The binder covers a mostly helical surface of the probable GTP-binding protein EngB from Chlorobiales, where aromatic and other nonpolar side chains lie among charged ones and loops contribute to the site. It is a 64-residue minibinder that meets this surface with its first two helices.

Target sequence: MNITTADFFCSYSSLNGLPSDGRPEIVFVGRSNVGKSSLLNSLCARKGLAKTSSTPGKTRLINYFIINDNLYFVDLPGYGYAKVGQGERESWGKLLTGYIQKRGEIALVVLLVDSRHPGMASDLEMMEFLDYCGRPFGIVLTKWDKLKQAEKSKASRTIESCAPNARFIVNYSSLSGSGRDRLLASIDTFTQ

Starting binder: DAAEILRRALRIYRRVRRSGGDSEDREEALAFAKSIFEVVLDDIDDPELVKEIEKELEEEIKKN

Co-folded model of the target and the binder:
Amino acid sequence: MNITTADFFCSYSSLNGLPSDGRPEIVFVGRSNVGKSSLLNSLCARKGLAKTSSTPGKTRLINYFIINDNLYFVDLPGYGYAKVGQGERESWGKLLTGYIQKRGEIALVVLLVDSRHPGMASDLEMMEFLDYCGRPFGIVLTKWDKLKQAEKSKASRTIESCAPNARFIVNYSSLSGSGRDRLLASIDTFTQ
Amino acid sequence: DAAEILRRALRIYRRVRRSGGDSEDREEALAFAKSIFEVVLDDIDDPELVKEIEKELEEEIKKN
């Protein structure tokens, strides 16, 4: 897959009014601060397309980006930022689970996992939920550039053990762009 | 099978509760597990089974 155009399309605060134009959706999900916005910008070769923020906002949005005028990259709200109330945490969970369960246009879910913390409980729950909903998913080990060689080997073994149903595992560095072509090739197999 | 799906969800919940890991990840995983339970329960067409499952979940939460 070559990305020739990538633009912001729309943001949604609920499941109402999502696009109904038949374009497939590649969904990006992961814990807050896993590097999802940086990965989206790196993957699309666009500075500032997806906003990078370490501060949780009051409003959690599903962000749509139109890619090559023929598919969407969908940025789901990050799960797992701890310093919010229980009600906000439940609202985030309902939006994520509702989208994943109900959205027929999903062609692939790309689950971002921080390579320094493979096997976190919330990531394992997301994998179980994706399997329950019958969603094909692949794993991206983010921040790969931050690991030493021994840590890389350990992270790979851990994620392979934890994610037997993942369609692919790609090691990614948004800093260097390492893994970009491999991830795009893997995504392309689900858009045909 | 709804019973199989419930047991998988309860296994995740128990694993998270037993975990001695990061307290932030634990709190989030428990909240996300609750959202997953709600989705699974909505798929079950048997109101008596739903009531039974909700009881089991509340008992697991109360065990701390």

All structures and binding changes here come from a model's assessment of each predicted interface, not from measurement. Each variant makes one mutation in the baseline, the best design so far.

## Tyrosine at 40

Tyrosine goes in place of the binder's Val40, which rests against target Tyr132 from helix 2. The model suggests that this leaves affinity about where it was. The ring adds target Phe129, but binder Asp25 loses contacts, including its salt bridge to target Arg31, possibly offsetting the gain. Valine stays.

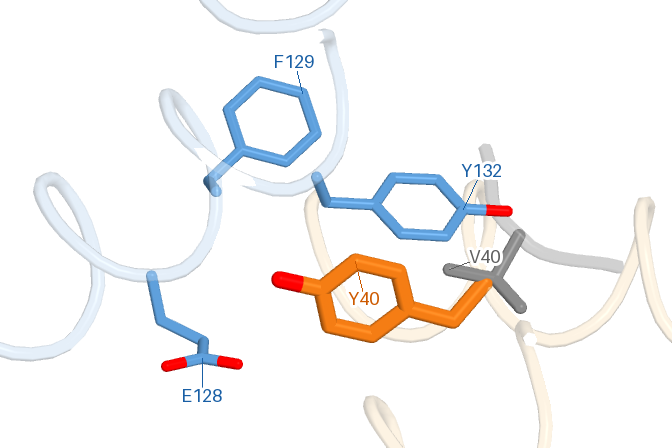
Tyrosine (orange) in place of Val40 (gray), with target Glu128, Phe129 and Tyr132 (blue). Dashes in these pictures mark polar contacts in a single prediction; the text counts only contacts that most of the models share.

## Histidine at 33

Histidine replaces Ala33, a helix 2 residue that only grazes target Glu125. In this variant, the predicted interaction is preserved. Histidine hydrogen-bonds to Glu125, while binder Asp25 loses hydrogen bonds to the target backbone, perhaps an even trade. Alanine is retained.

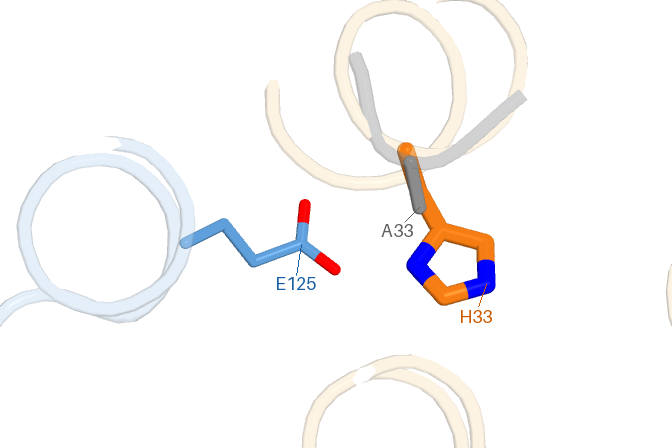
Histidine in place of Ala33, with target Glu125.

## Glutamate at 43

Asp43 in helix 2, which hydrogen-bonds to target Gln101 and Tyr132, becomes glutamate. Computed target engagement is comparable to the baseline. The longer side chain lies against Gln101 and keeps that bond but gives up Tyr132. The mutation is not kept.

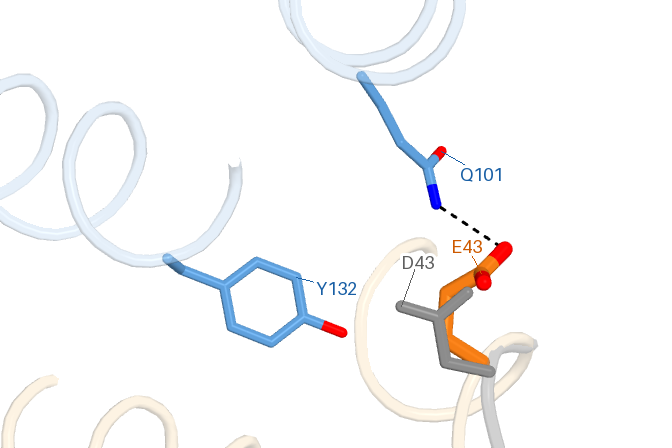
Glutamate in place of Asp43, with target Gln101 and Tyr132.

## Leucine at 32

Leucine takes the place of Phe32, which contacts target Thr97, Glu125 and Met126 from helix 2. Relative to the baseline, this is predicted to favor complex formation. Leucine sits against target Tyr79, Ser122 and Met126, and binder Glu28 gains a hydrogen bond to that serine. A smaller, branched side chain may fit here better than a flat ring. Leu32 is carried forward.

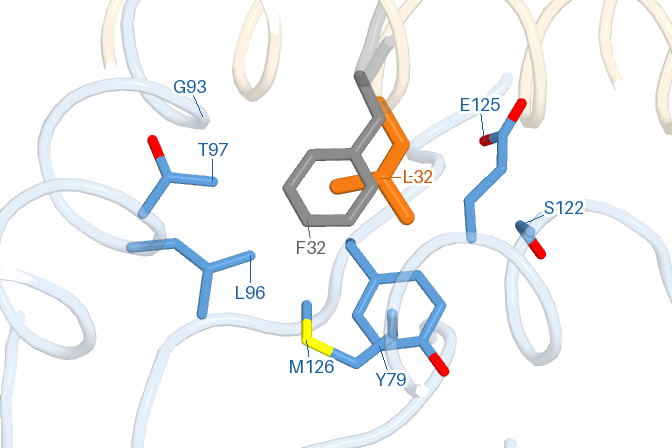
Leucine in place of Phe32, with target residues including Tyr79, Thr97, Ser122, Glu125 and Met126.

## Leucine at 9

Ala9 in helix 1, which has no consistent target contact, becomes leucine. The model suggests that affinity is much higher than before. Leucine reaches target Glu125 and Glu128, although binder Asp43 loses its bond to target Gln101. Glutamate has nonpolar carbons beneath its charged tip, and leucine probably fills empty space against them. Leu9 joins the baseline.

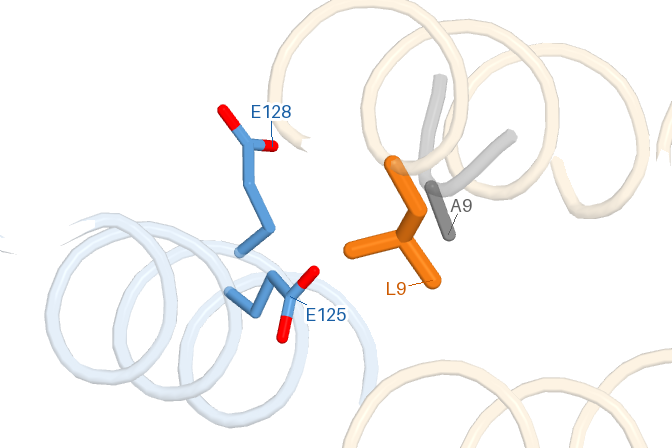
Leucine in place of Ala9, with target Glu125 and Glu128.

## Aspartate at 24

Aspartate replaces Glu24 in helix 2, which makes no lasting target contact in this baseline. The modelled interaction is about as strong as before. Aspartate touches target Ala82 while binder Val40 loses contact with target Phe129, apparently with little net effect. Glutamate remains.

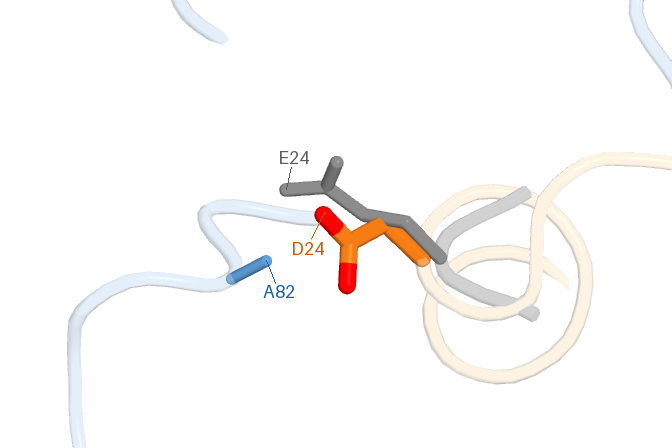
Aspartate in place of Glu24, with target Ala82.

## Methionine at 28

Methionine goes in place of Glu28 in helix 2, which lies against target Gly80, forms a salt bridge with Arg31 and hydrogen-bonds to Ser122. Predicted target engagement falls far below the baseline. Of those partners, methionine keeps only Gly80. The likely cause is the missing carboxylate, whose charge pairing and hydrogen bonding a nonpolar chain cannot replace. Glu28 stays.

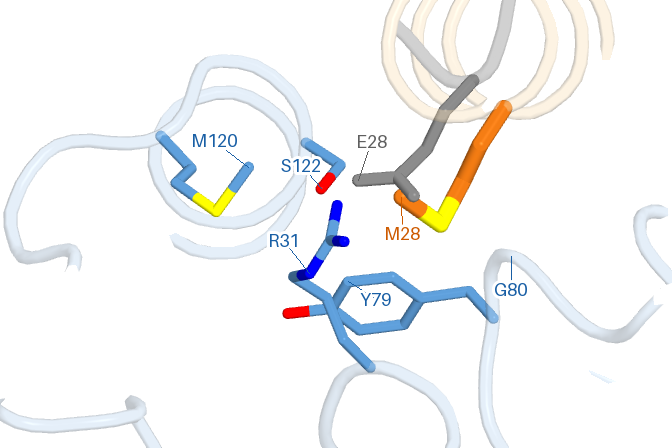
Methionine in place of Glu28, with target residues including Arg31, Gly80 and Ser122.

## Arginine at 38

Glu38 in helix 2, at this stage just brushing target Lys94, becomes arginine. Relative to the baseline, complex formation seems unaffected in the model. Arginine forms a salt bridge with target Glu90, while binder Val40 parts from target Phe129. Salt bridges exposed to water often add little, which may apply here. The baseline is unchanged.

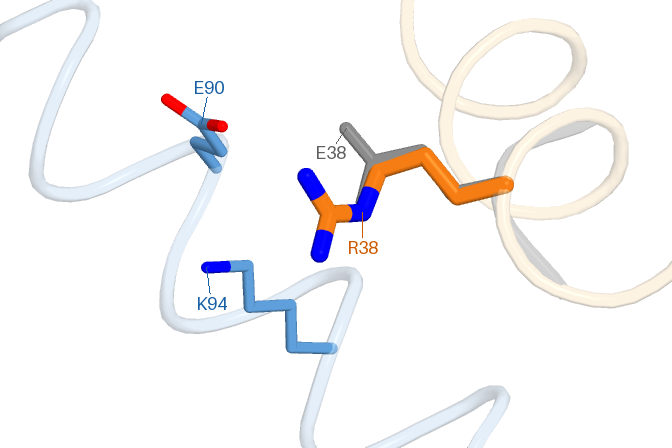
Arginine in place of Glu38, with target Glu90 and Lys94.

## Tryptophan at 36

Tryptophan replaces Ile36, which sits against target Glu125 and Phe129 from helix 2. The model suggests that this leaves affinity far lower. Tryptophan keeps those neighbors, adds target Thr97, Glu128 and Tyr132, and hydrogen-bonds to Glu125. However, the binder shifts, and helix 1 loses contacts with Glu128 and Tyr132. The bulky ring probably makes room by displacing the surrounding interface. Isoleucine is retained.

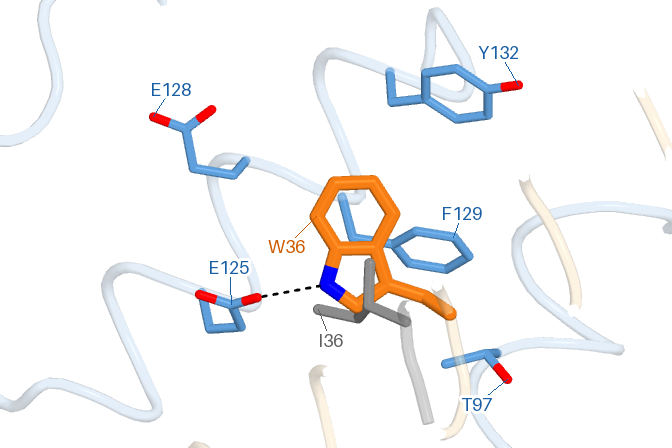
Tryptophan in place of Ile36, with target Thr97, Glu125, Glu128, Phe129 and Tyr132.

## Alanine at 32

Alanine takes the place of the binder's Leu32, which nestles among target Tyr79, Ser122 and Met126. In this variant, the predicted interaction is greatly weakened. Alanine loses those partners and only skims target Glu125, probably leaving a cavity. Since phenylalanine also trails leucine, the site appears to prefer an intermediate size. Leucine stays.

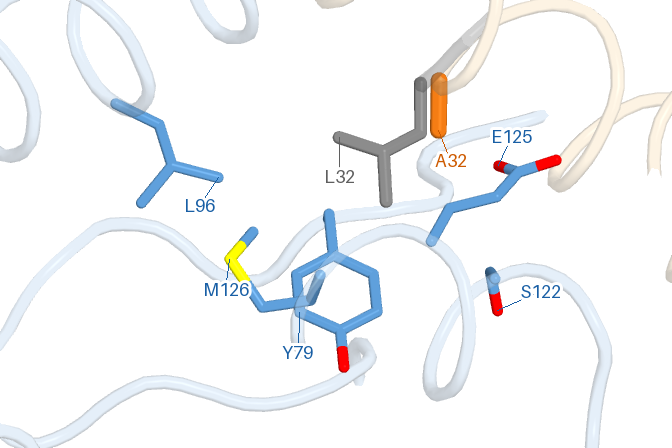
Alanine in place of Leu32, with target Tyr79, Leu96, Ser122, Glu125 and Met126.

## Leucine at 12

Ile12 in helix 1, in contact with target Ala121, Leu124 and Glu125, becomes leucine. Modelled target engagement is similar to the baseline. Leucine keeps Leu124 and Glu125 but loses Ala121, suggesting that either branching pattern serves here. The mutation is not adopted.

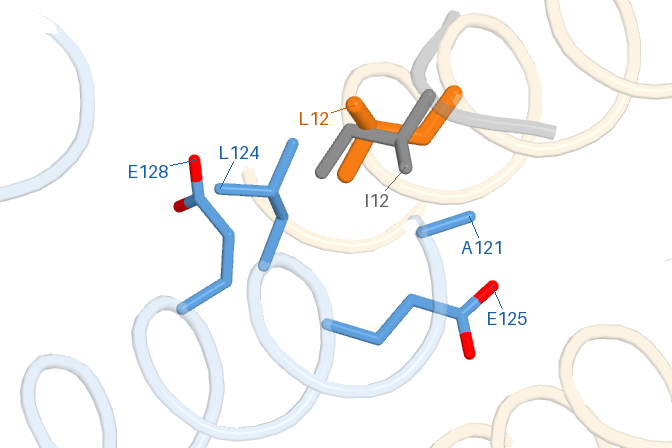
Leucine in place of Ile12, with target Ala121, Leu124, Glu125 and Glu128.

## Phenylalanine at 5

Phenylalanine replaces Ile5, which leans on target Glu128 and Tyr132 from helix 1. Relative to the baseline, this is expected to favor complex formation. The ring keeps those contacts and adds target Phe129. In helix 2, backbone hydrogen bonds appear between binder Ser35 and target Thr97 and between binder Val39 and target Gln101, and binder Asp43 regains its bond to Gln101. Aromatic packing may help seat both helices. Phe5 is carried forward.

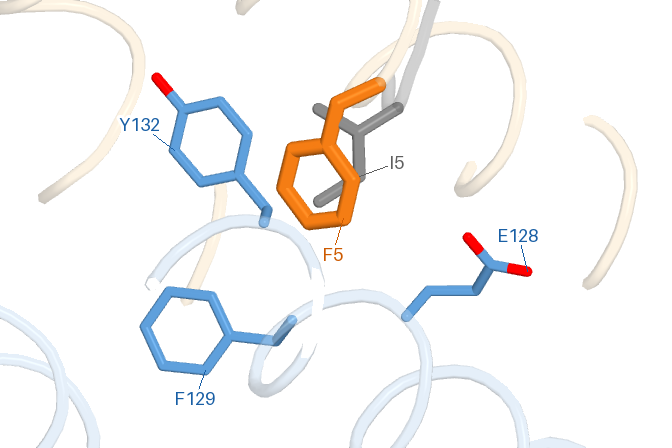
Phenylalanine in place of Ile5, with target Glu128, Phe129 and Tyr132.

## Glutamate at 25

Glutamate goes in place of Asp25 in helix 2, which now touches target Met120. The model suggests that affinity stays roughly where it was. Glutamate keeps Met120 and adds a hydrogen bond to the backbone of target Ala121, which may merely replace a bond to water. Aspartate remains.

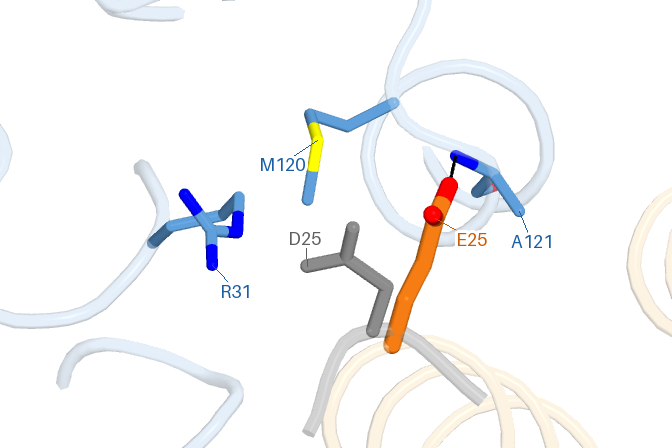
Glutamate in place of Asp25, with target Arg31, Met120 and Ala121.

## Leucine at 61

Ile61 in helix 3, which has no persistent target contact, becomes leucine. In this variant, the computed interaction is weakened. Leucine also stays clear of the target, so direct contacts do not explain the result. Binder Val40 loses target Phe129 and binder Asp43 loses its bond to target Tyr132, perhaps through altered packing within the binder. Isoleucine stays.

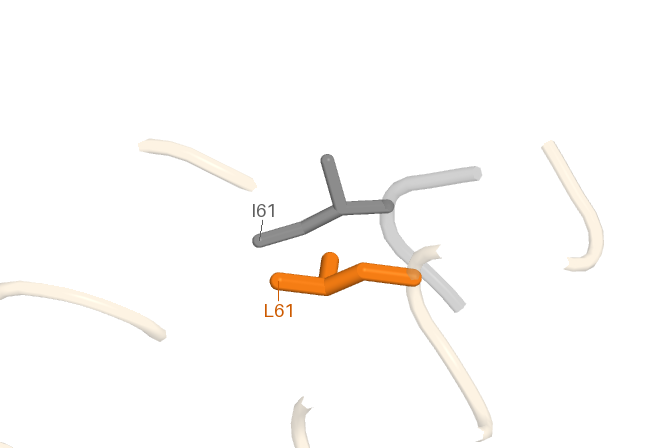
Leucine in place of Ile61, with no target residue near enough to show.

## Tyrosine at 38

Tyrosine replaces Glu38 in helix 2, which in the current baseline forms a salt bridge with target Lys94. Predicted target engagement is reduced. Tyrosine finds no stable partner, and binder Leu9 and Ile12 lose contacts. Since arginine is tolerated in an earlier baseline, the position may suit either charge, provided it reaches an opposite one. Glutamate is retained.

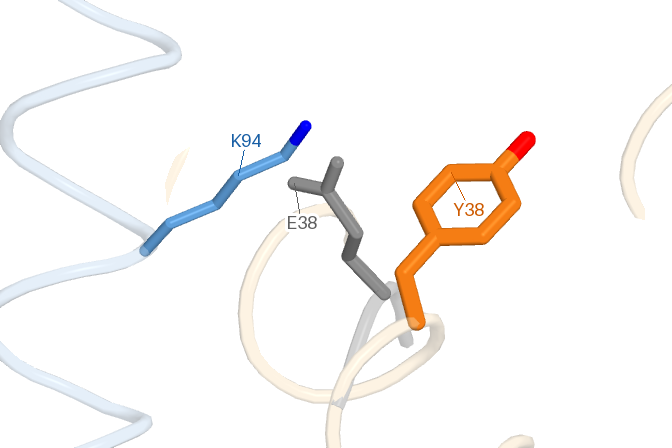
Tyrosine in place of Glu38, with target Lys94.

## What this target wants

The best design combines leucine in place of Phe32, leucine in place of Ala9 and phenylalanine in place of Ile5. It is predicted to bind far better than the starting binder, and its interface is modelled with confidence.

Final binder: DAAEFLRRLLRIYRRVRRSGGDSEDREEALALAKSIFEVVLDDIDDPELVKEIEKELEEEIKKN

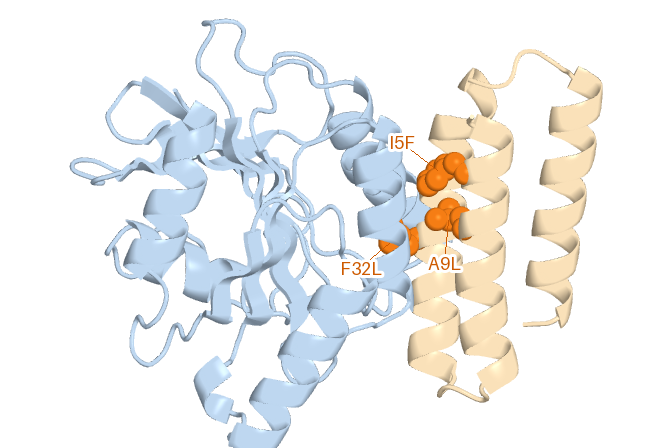
The final complex, with the target pale blue, the binder pale orange and the mutated side chains Phe5, Leu9 and Leu32 as orange spheres.

The predictions favor nonpolar side chains sized to their sites. On binder helix 1, that means an aromatic ring at 5 against target Phe129 and Tyr132, leucine at 9 against target Glu125 (the largest single gain), and isoleucine or leucine at 12. On helix 2, they favor leucine at 32 among target Tyr79, Ser122 and Met126, and isoleucine at 36 beside target Glu125 and Phe129.

Among the binder's polar positions, the predictions strongly favor keeping glutamate at 28 for target Arg31 and Ser122, and prefer a charged residue to tyrosine at 38. Extra hydrogen bonds from positions 25 and 33 bring no clear benefit.

The predictions argue most strongly against removing the carboxylate at 28, shrinking 32 to alanine or crowding 36 with tryptophan. Helix 3 also deserves care, since even a conservative mutation at 61, away from the target, lowers predicted binding.